The target is a cupin type-2 domain-containing protein from an unclassified member of the fungal genus Pseudogymnoascus, and the sequence shown may be only one domain of it. Cupins are named for their characteristic small β-barrel fold. The binder is a nanobody, a single antibody domain that reaches its target mainly through three loops, CDR1, CDR2 and CDR3.

Target sequence: MASALKKVAPGPREEVTPIFQYELKNCPGMTIVGARVDYPAGGFTPPHRHGGAQVVAMVTEGGILSGMNDNPPELYSEGQSFVEMPGCHHTVGQNNSQTEKAKAIVIYVVQTEVVKSGFHNLMVLDEGWE

Starting nanobody sequence: QVQLQESGGGLVQAGGSLRLSCAASGSIISNFNMGWYRQAPGKQRELVAVIISGNINYADSVKGRFTISRDNAKNTVYLQMDSLRPEDTAVYYCNAVSARNMFADYWGQGTQVTVSS

Structure prediction before any mutation:
């Protein structure tokens, strides 16, 4: 029985705090979820997908380096935003700074079925990550 | 990391009331967003009430009849269920979602509520 070796992150994981969850009345079958992401200095998010959600992130403090699919990562600073389309592979997610914190507000719009029993399907890490 | 124990379920006549309790151990409930879900036979688990960052959200079917509350000193979350109907019959589950990692959640074993007509 061969198991993949677990990958080692180059920095600490982010904290993700839920803010709200509402079923959208004007889009039946869809739910909007809000969260705050707090990156410590050197913070790192393993590559992942978001369960088919459309995701919008707005940076509220510091700078976040974010890359999708085969695109090179880009730096987003306070007041800037980025989008992850449904099915997007978020390949780079990290704090741009080794010394300062970074923060974002993140909005997910997703099929209600995906979050009907909690949020665990909104973050699907690539194999070998934890 | 947190263990949840529900209690207070039982059999009640339609129009009656029950109060469910969820006692937490292993961690303090202020580190979590607490909620109640339910699952009726043959149906999927569904949200009943949650406290997310101090905001309370209820399923439309229970709004005005059910009240979620928390007592941090007793490390306990409650669901007051008034004006019960037979369609409220279900196993009720306490849920804790980590305030620091919303993708980590914990569940109690459930408590049966049966509402007879």
């Amino acid at each position: 029985m061969a198991s993949a070796l677990k990958k080692v992150a180059p920095g600490p994981r982010e904290e993700v705090t839920p803010i709200f969850q509402y079923e959208l009345k004007n889009c039946p079958g869809m739910t909007i979820v809000g969260a705050r992401v707090d990156y410590p200095a050197g913070g790192f998010t393993p590559p992942h997908r978001h369960g088919g959600a459309q995701v919008v992130a707005m940076v509220t403090e510091g700078g976040i380096l974010s890359g999708m699919n085969d695109n090179p990562p880009e730096l987003y600073s306070e007041g800037q935003s980025f989008v992850e389309m449904p099915g997007c592979h978020h390949t780079v997610g990290q704090n741009n700074s080794q010394t300062e914190k970074a923060k974002a507000i993140v909005i997910y719009v997703v099929q209600t079925e995906v979050v009907k029993s909690g949020f665990h399907n909104l973050m699907v890490l690539d194999e070998g990550w934890e | 990391q947190v263990q949840l124990q529900e209690s207070g379920g039982g059999l009640v006549q339609a129009g009656g009331s029950l109060r469910l309790s969820c006692a937490a151990s292993g961690s303090i409930i202020s580190n979590f967003n607490m909620g109640w879900y339910r699952q009726a036979p043959g149906k999927q688990r569904e949200l009943v009430a949650v406290i997310i960052s101090g905001n309370i959200n209820y399923a439309d079917s229970v709004k005005g009849r059910f009240t979620i509350s928390r007592d941090n000193a007793k490390n306990t979350v409650y669901l007051q269920m008034d004006s019960l109907r037979p369609e409220d019959t279900a196993v009720y589950y306490c849920n804790a979602v980590s305030a620091r990692n919303m993708f980590a959640d914990y569940w109690g074993q459930g408590t049966q509520v049966t509402v007879s007509s």

Residues are counted sequentially along each chain as shown, so the nanobody numbers do not follow an antibody numbering scheme. The structures and the changes in binding described here are all computed, not measured.

The site on the target combines an exposed strand, Glu15 to Tyr22, with a greasy patch formed by Val16, Pro18, Ala35, Tyr108, Phe119, Leu122 and Met123. Charged and polar residues lie around it, among them Lys25, Lys116 and Ser117. In the starting model, CDR3 of the nanobody runs along the target strand: Ala99, Arg100, Asn101 and Met102 make backbone hydrogen bonds to Thr17 and Val16, and Arg100 also forms a salt bridge with Glu15. The side chains of Met102 and Phe103 cover the greasy patch. From CDR2, Ile52 rests on Pro18, Ile19 and Phe20, while Ser53 and Asn57 bond to the strand's backbone. Framework residues finish the edge, with Asp60 pairing with Lys25 and Tyr37, Gln44 and Trp107 lying near Lys116 and Ser117.

Each mutant below is compared with the current lead, which at the outset is the starting design.

### Mutant 1: S53A

The mutation S53A, in CDR2, trims a small polar side chain to a methyl group. Predicted affinity shows no clear change, and the starting design remains the current lead. Ser53 uses its side chain to hydrogen-bond to the backbone of the target's Pro18. Ala53 cannot do so, and keeps only faint contact with Pro18 and Ile19. The likely inference is that this single hydrogen bond adds little to predicted binding.

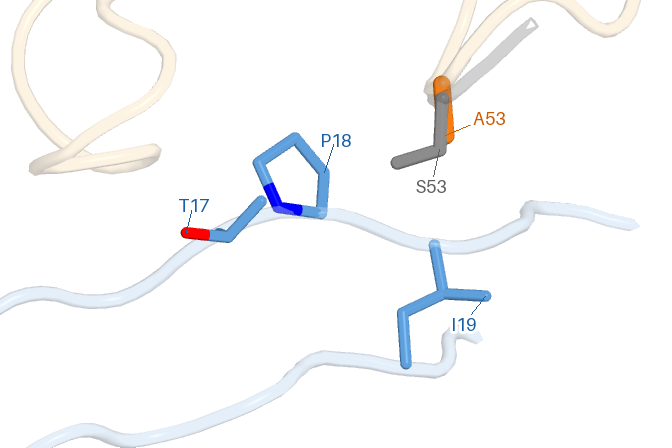
Close-up of S53A near target residues Thr17, Pro18 and Ile19, with the old side chain in gray, the new one in orange and the target in blue. Only one of the repeated predictions is pictured each time, with dashes for its possible hydrogen bonds; the text follows the consensus of the predictions, so the two can differ.

### Mutant 2: F103L

The mutation F103L, in CDR3, exchanges an aromatic side chain for a smaller, branched one that is still nonpolar. It is computed to be highly unfavorable, so the lead does not change. Phe103 lies against Val16, Phe119, Leu122 and Met123 of the target. With Leu103 the model no longer settles on a trustworthy placement, so no new contacts can be read. Leucine is greasy too, which suggests that the patch calls for the size or aromatic character of phenylalanine as well as its hydrophobicity.

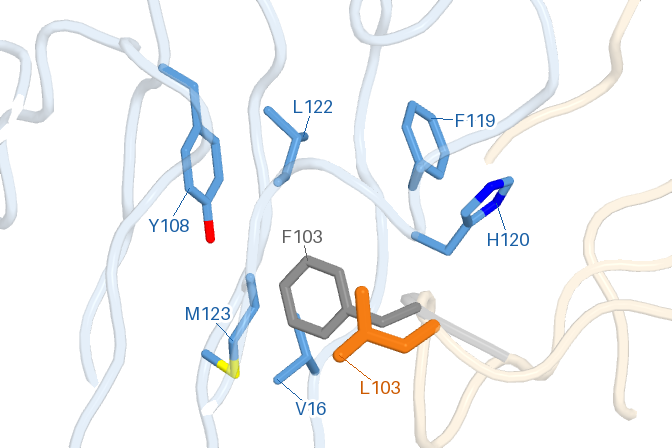
Close-up of F103L with target residues Val16, Tyr108, Phe119, His120, Leu122 and Met123.

### Mutant 3: D105L

The mutation D105L, near the end of CDR3, puts a nonpolar side chain where a negatively charged one stood. Predicted affinity decreases sharply, and the starting design stays in the lead. Asp105 makes only light contact with the target's Ser117, Gly118 and His120. Leu105 actually leans more firmly on His120, so a closer contact does not bring better predicted binding here. A plausible reason is that a greasy side chain suits these largely polar surroundings poorly.

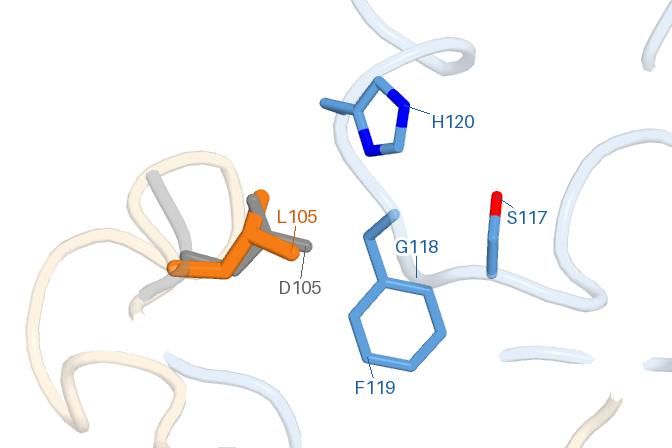
Close-up of D105L with target residues Ser117, Gly118, Phe119 and His120.

### Mutant 4: F103D

The mutation F103D returns to the CDR3 position facing the greasy patch, now with a short, negatively charged side chain. It is computed to be strongly unfavorable and is not carried forward. The contacts of Phe103 with Val16, Phe119, Leu122 and Met123 have no dependable replacement, because the predicted complex loses its defined arrangement. Placing a charge against nonpolar target residues is the probable cause.

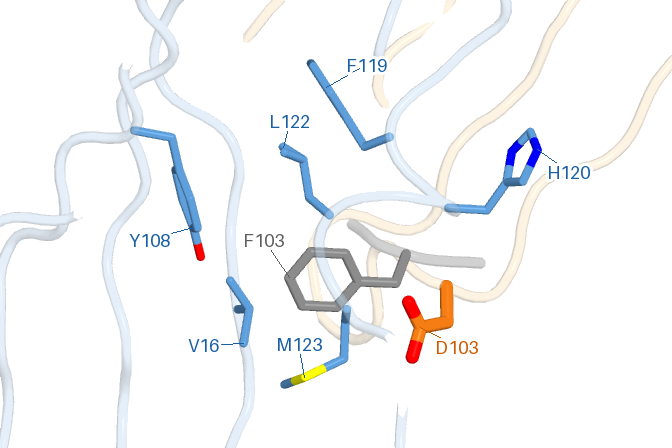
Close-up of F103D, laid onto the earlier design's pose, with target residues Val16, Tyr108, Phe119, His120, Leu122 and Met123.

### Mutant 5: N33H

The mutation N33H, in CDR1, replaces a polar side chain with a larger aromatic one. Predicted affinity stays about level, and the current lead is kept. Asn33 only grazes the target's Pro18, whereas His33 rests squarely against it. The added contact earns no visible gain, perhaps because one proline at the margin of the site offers little to hold.

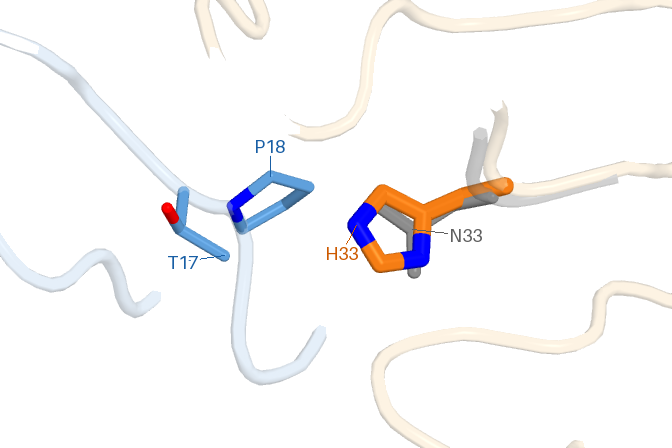
Close-up of N33H with target residues Thr17 and Pro18.

### Mutant 6: F103S

The mutation F103S gives the same CDR3 position a small, polar, uncharged side chain. The predicted loss of affinity is large, and the lead is unchanged. Phe103's broad contact with Val16, Phe119, Leu122 and Met123 disappears, and the model offers no reliable binding position in its place. Serine is probably too small and too polar to cover this nonpolar surface.

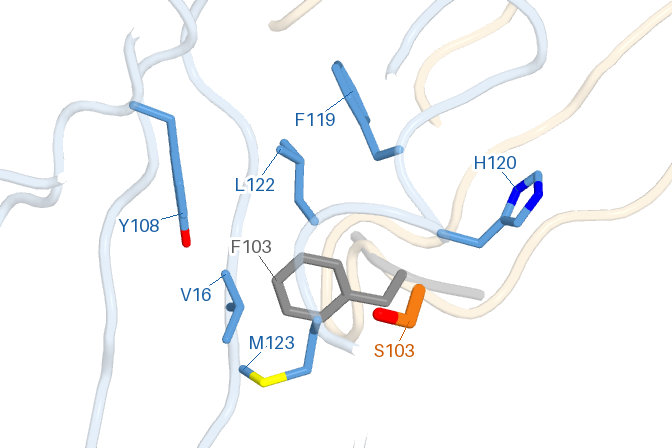
Close-up of F103S with target residues Val16, Tyr108, Phe119, His120, Leu122 and Met123.

### Mutant 7: M102W

The mutation M102W, next door in CDR3, exchanges a long, flexible nonpolar side chain for a bulky aromatic one. This is computed to be very unfavorable, so the starting design still leads. Met102 reaches Val16, Pro18, Ala35, Tyr108 and Phe119 of the target, and its backbone hydrogen-bonds to that of Val16. None of this can be traced with confidence in the mutant. Both side chains are largely nonpolar, so the extra bulk of tryptophan is the likelier problem.

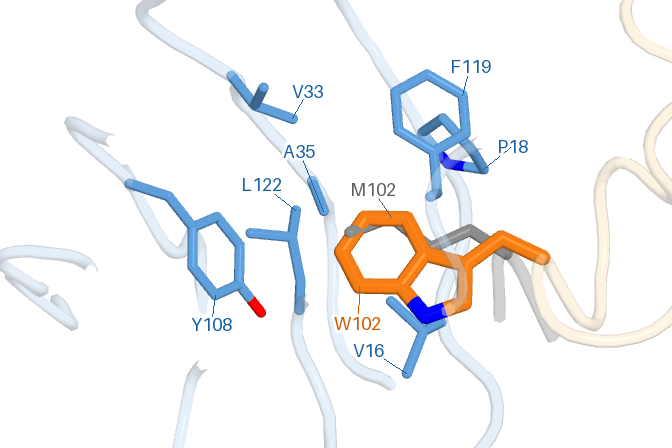
Close-up of M102W with target residues Val16, Pro18, Val33, Ala35, Tyr108, Phe119 and Leu122.

### Mutant 8: F103P

The mutation F103P places a compact, rigid, nonpolar residue at the phenylalanine position of CDR3. Predicted affinity falls steeply, and the mutation is dropped. Once more the contacts with Val16, Phe119, Leu122 and Met123 give way to a complex with no well-defined pose. Like leucine, proline is nonpolar but lacks an aromatic ring, which fits the inference that hydrophobicity alone does not satisfy this patch.

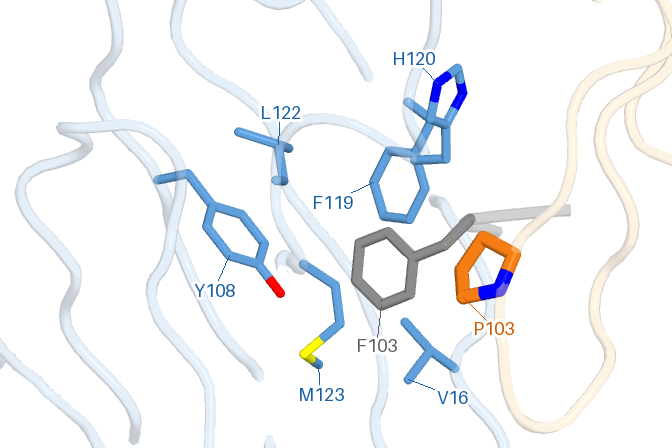
Close-up of F103P with target residues Val16, Tyr108, Phe119, His120, Leu122 and Met123.

### Mutant 9: D105N

The mutation D105N removes the negative charge from this CDR3 position while keeping a polar side chain of nearly the same size. It is computed to be neutral, or close to it, and the current lead stays as it is. Asp105 lightly touches Ser117, Gly118 and His120 of the target, and Asn105 does much the same, adding a faint contact with Phe119. Set beside the leucine mutant, this suggests that polarity matters here more than charge.

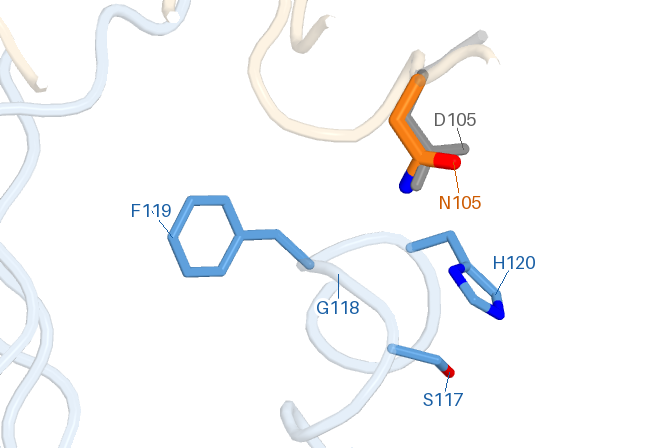
Close-up of D105N with target residues Ser117, Gly118, Phe119 and His120.

### Mutant 10: I52D

The mutation I52D, in CDR2, swaps a medium-sized nonpolar side chain for a negatively charged one. The predicted affinity drops by a large margin, leaving the lead untouched. Ile52 covers Pro18, Ile19 and Phe20 on the target strand. Asp52 leaves the model without a convincing arrangement of the two proteins. The likely fault is a charge set against three nonpolar residues.

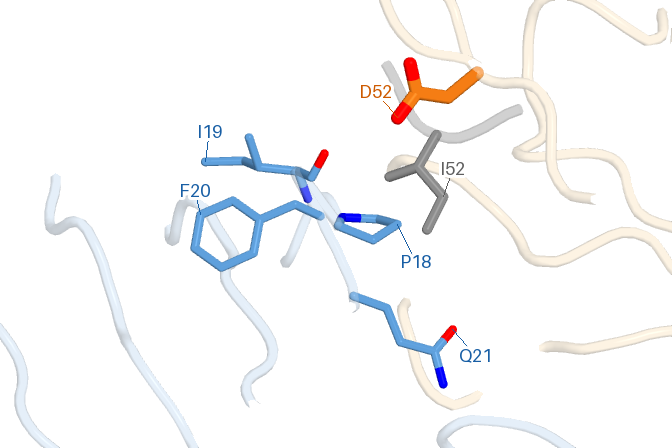
Close-up of I52D, laid onto the earlier design's pose, with target residues Pro18, Ile19, Phe20 and Gln21.

### Mutant 11: A104L

The mutation A104L enlarges a small nonpolar side chain in CDR3, just after Phe103. Predicted affinity increases clearly, and A104L becomes the current lead. Neither Ala104 nor Leu104 makes a lasting contact with the target, so the contacts do not explain the gain. An indirect effect within the nanobody is possible, but nothing here shows it.

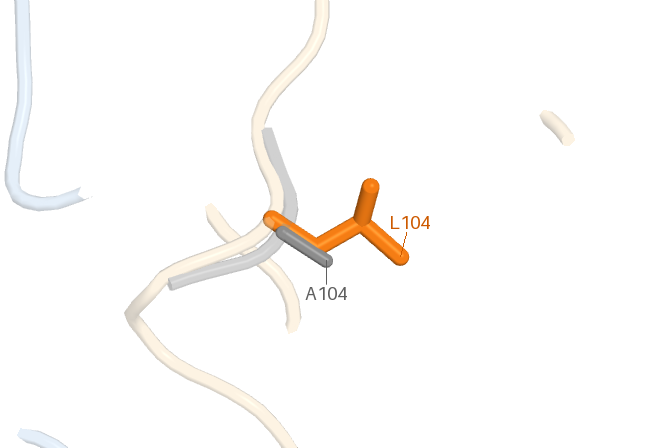
Close-up of A104L, with no target residue near enough to be drawn.

### Mutant 12: I52W

The mutation I52W, added to the A104L lead, puts a large aromatic side chain at the CDR2 position over the target strand. It is computed to be unfavorable, by a plain margin, and A104L alone remains the lead. Ile52 touches Pro18, Ile19 and Phe20. Trp52 keeps all three and gains Gln21 and Phe119, yet the wider contact does not pay. Tryptophan may simply be too bulky for this spot.

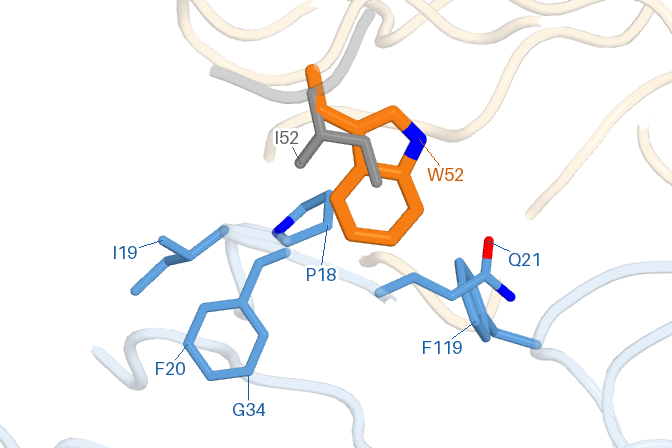
Close-up of I52W with target residues Pro18, Ile19, Phe20, Gln21, Gly34 and Phe119.

### Mutant 13: N33S

The mutation N33S, also made on the A104L lead, shortens the polar side chain in CDR1. Predicted affinity increases by a clear step, and the current lead becomes N33S + A104L. Asn33 brushes the target's Pro18, and Ser33 does no more than that. The contacts therefore leave the improvement unexplained. A smaller polar residue is evidently tolerated, but the source of the benefit stays open.

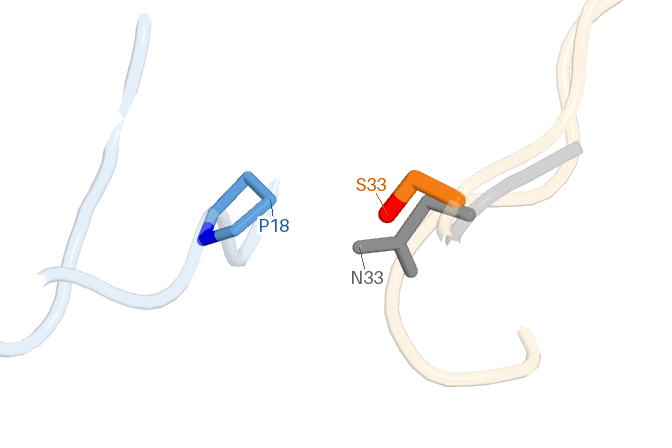
Close-up of N33S with target residue Pro18.

### Mutant 14: S53A

The mutation S53A is tested again, this time in the N33S + A104L background. The computed effect is once more too small to call, and the lead is retained without it. Ser53 hydrogen-bonds through its side chain to the backbone of Pro18, while Ala53 loses that bond and rests on the target's Ile19. The new nonpolar contact may roughly offset the lost polar one.

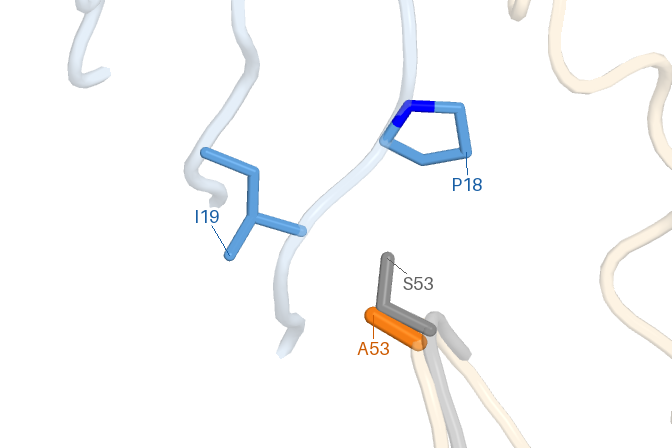
Close-up of S53A in the newer background, with target residues Pro18 and Ile19.

### Mutant 15: I52T

The mutation I52T gives the central CDR2 position a slightly smaller side chain that carries a hydroxyl group. Predicted affinity decreases severely, and N33S + A104L stays in place. The contacts of Ile52 with Pro18, Ile19 and Phe20 are replaced by no pose that can be relied on. Because threonine is not much smaller than isoleucine, its added polarity is a reasonable suspect.

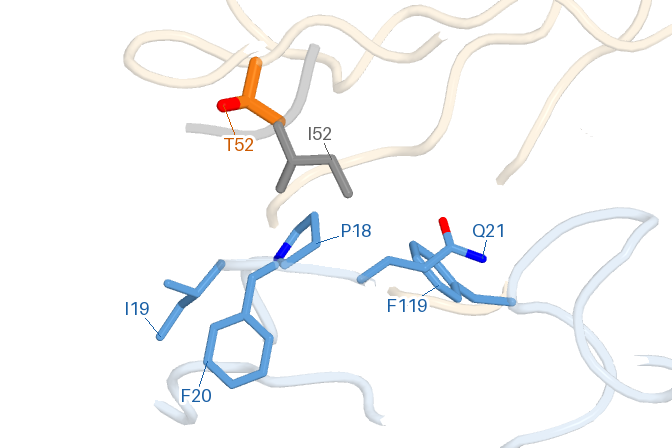
Close-up of I52T, laid onto the earlier design's pose, with target residues Pro18, Ile19, Phe20, Gln21 and Phe119.

### Mutant 16: A99I

The mutation A99I, early in CDR3, turns a small nonpolar side chain into a larger, branched one on the N33S + A104L lead. It is computed to be clearly favorable and is carried forward. The backbone of residue 99 hydrogen-bonds to the target's Thr17 both before and after. Elsewhere, Ser53 loses its hydrogen bond to the backbone of Pro18, a loss that the two S53A mutants suggest is cheap. The listed contacts show no new interaction that accounts for the gain.

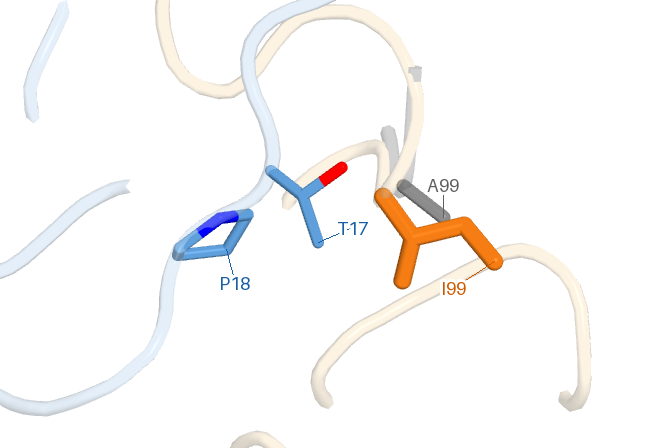
Close-up of A99I with target residues Thr17 and Pro18.

### The best design

The best design overall is N33S + A99I + A104L, and its predicted affinity is far higher than that of the starting nanobody. Each mutation brings a predicted gain when it is added, though A99I and N33S are tested only in backgrounds that already carry earlier changes. The modelled interface is confident and keeps the main features of the original: the CDR3 backbone pairing, the salt bridges, and the contacts of Ile52, Met102 and Phe103.

Sequence of the best design: QVQLQESGGGLVQAGGSLRLSCAASGSIISNFSMGWYRQAPGKQRELVAVIISGNINYADSVKGRFTISRDNAKNTVYLQMDSLRPEDTAVYYCNAVSIRNMFLDYWGQGTQVTVSS

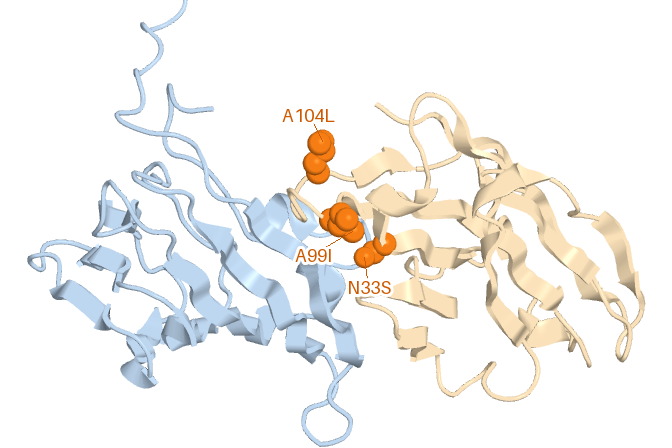
The whole complex, with the target in pale blue, the nanobody in pale orange, and the side chains that differ from the start as orange spheres.

### What this target wants from a binder

The predictions favor a nonpolar core bordered by polar contacts. At position 103, phenylalanine is the only residue that holds up against Val16, Phe119, Leu122 and Met123. Leucine, proline, serine and aspartate all fail badly, so a large aromatic side chain appears to be needed, though other aromatics are untested. Methionine suits position 102, where tryptophan, the one alternative tried, is strongly disfavored.

Position 52 favors a medium-sized nonpolar side chain over Pro18, Ile19 and Phe20. Aspartate and threonine are very costly there, and tryptophan is worse despite touching more of the target. Position 105 accepts aspartate or asparagine but not leucine. Position 53 is forgiving, since serine and alanine are predicted to perform alike.

Small changes at the margins can also help. Serine at 33, isoleucine at 99 and leucine at 104 are each predicted to improve binding, for reasons the contacts do not reveal. The pairings of Arg100 with Glu15 and Asp60 with Lys25 persist from start to finish and look worth keeping, although no mutation tests them. What the predictions advise against is charge or added polarity facing the greasy patch, excess bulk at positions 52 and 102, and the assumption that more contact always means tighter binding.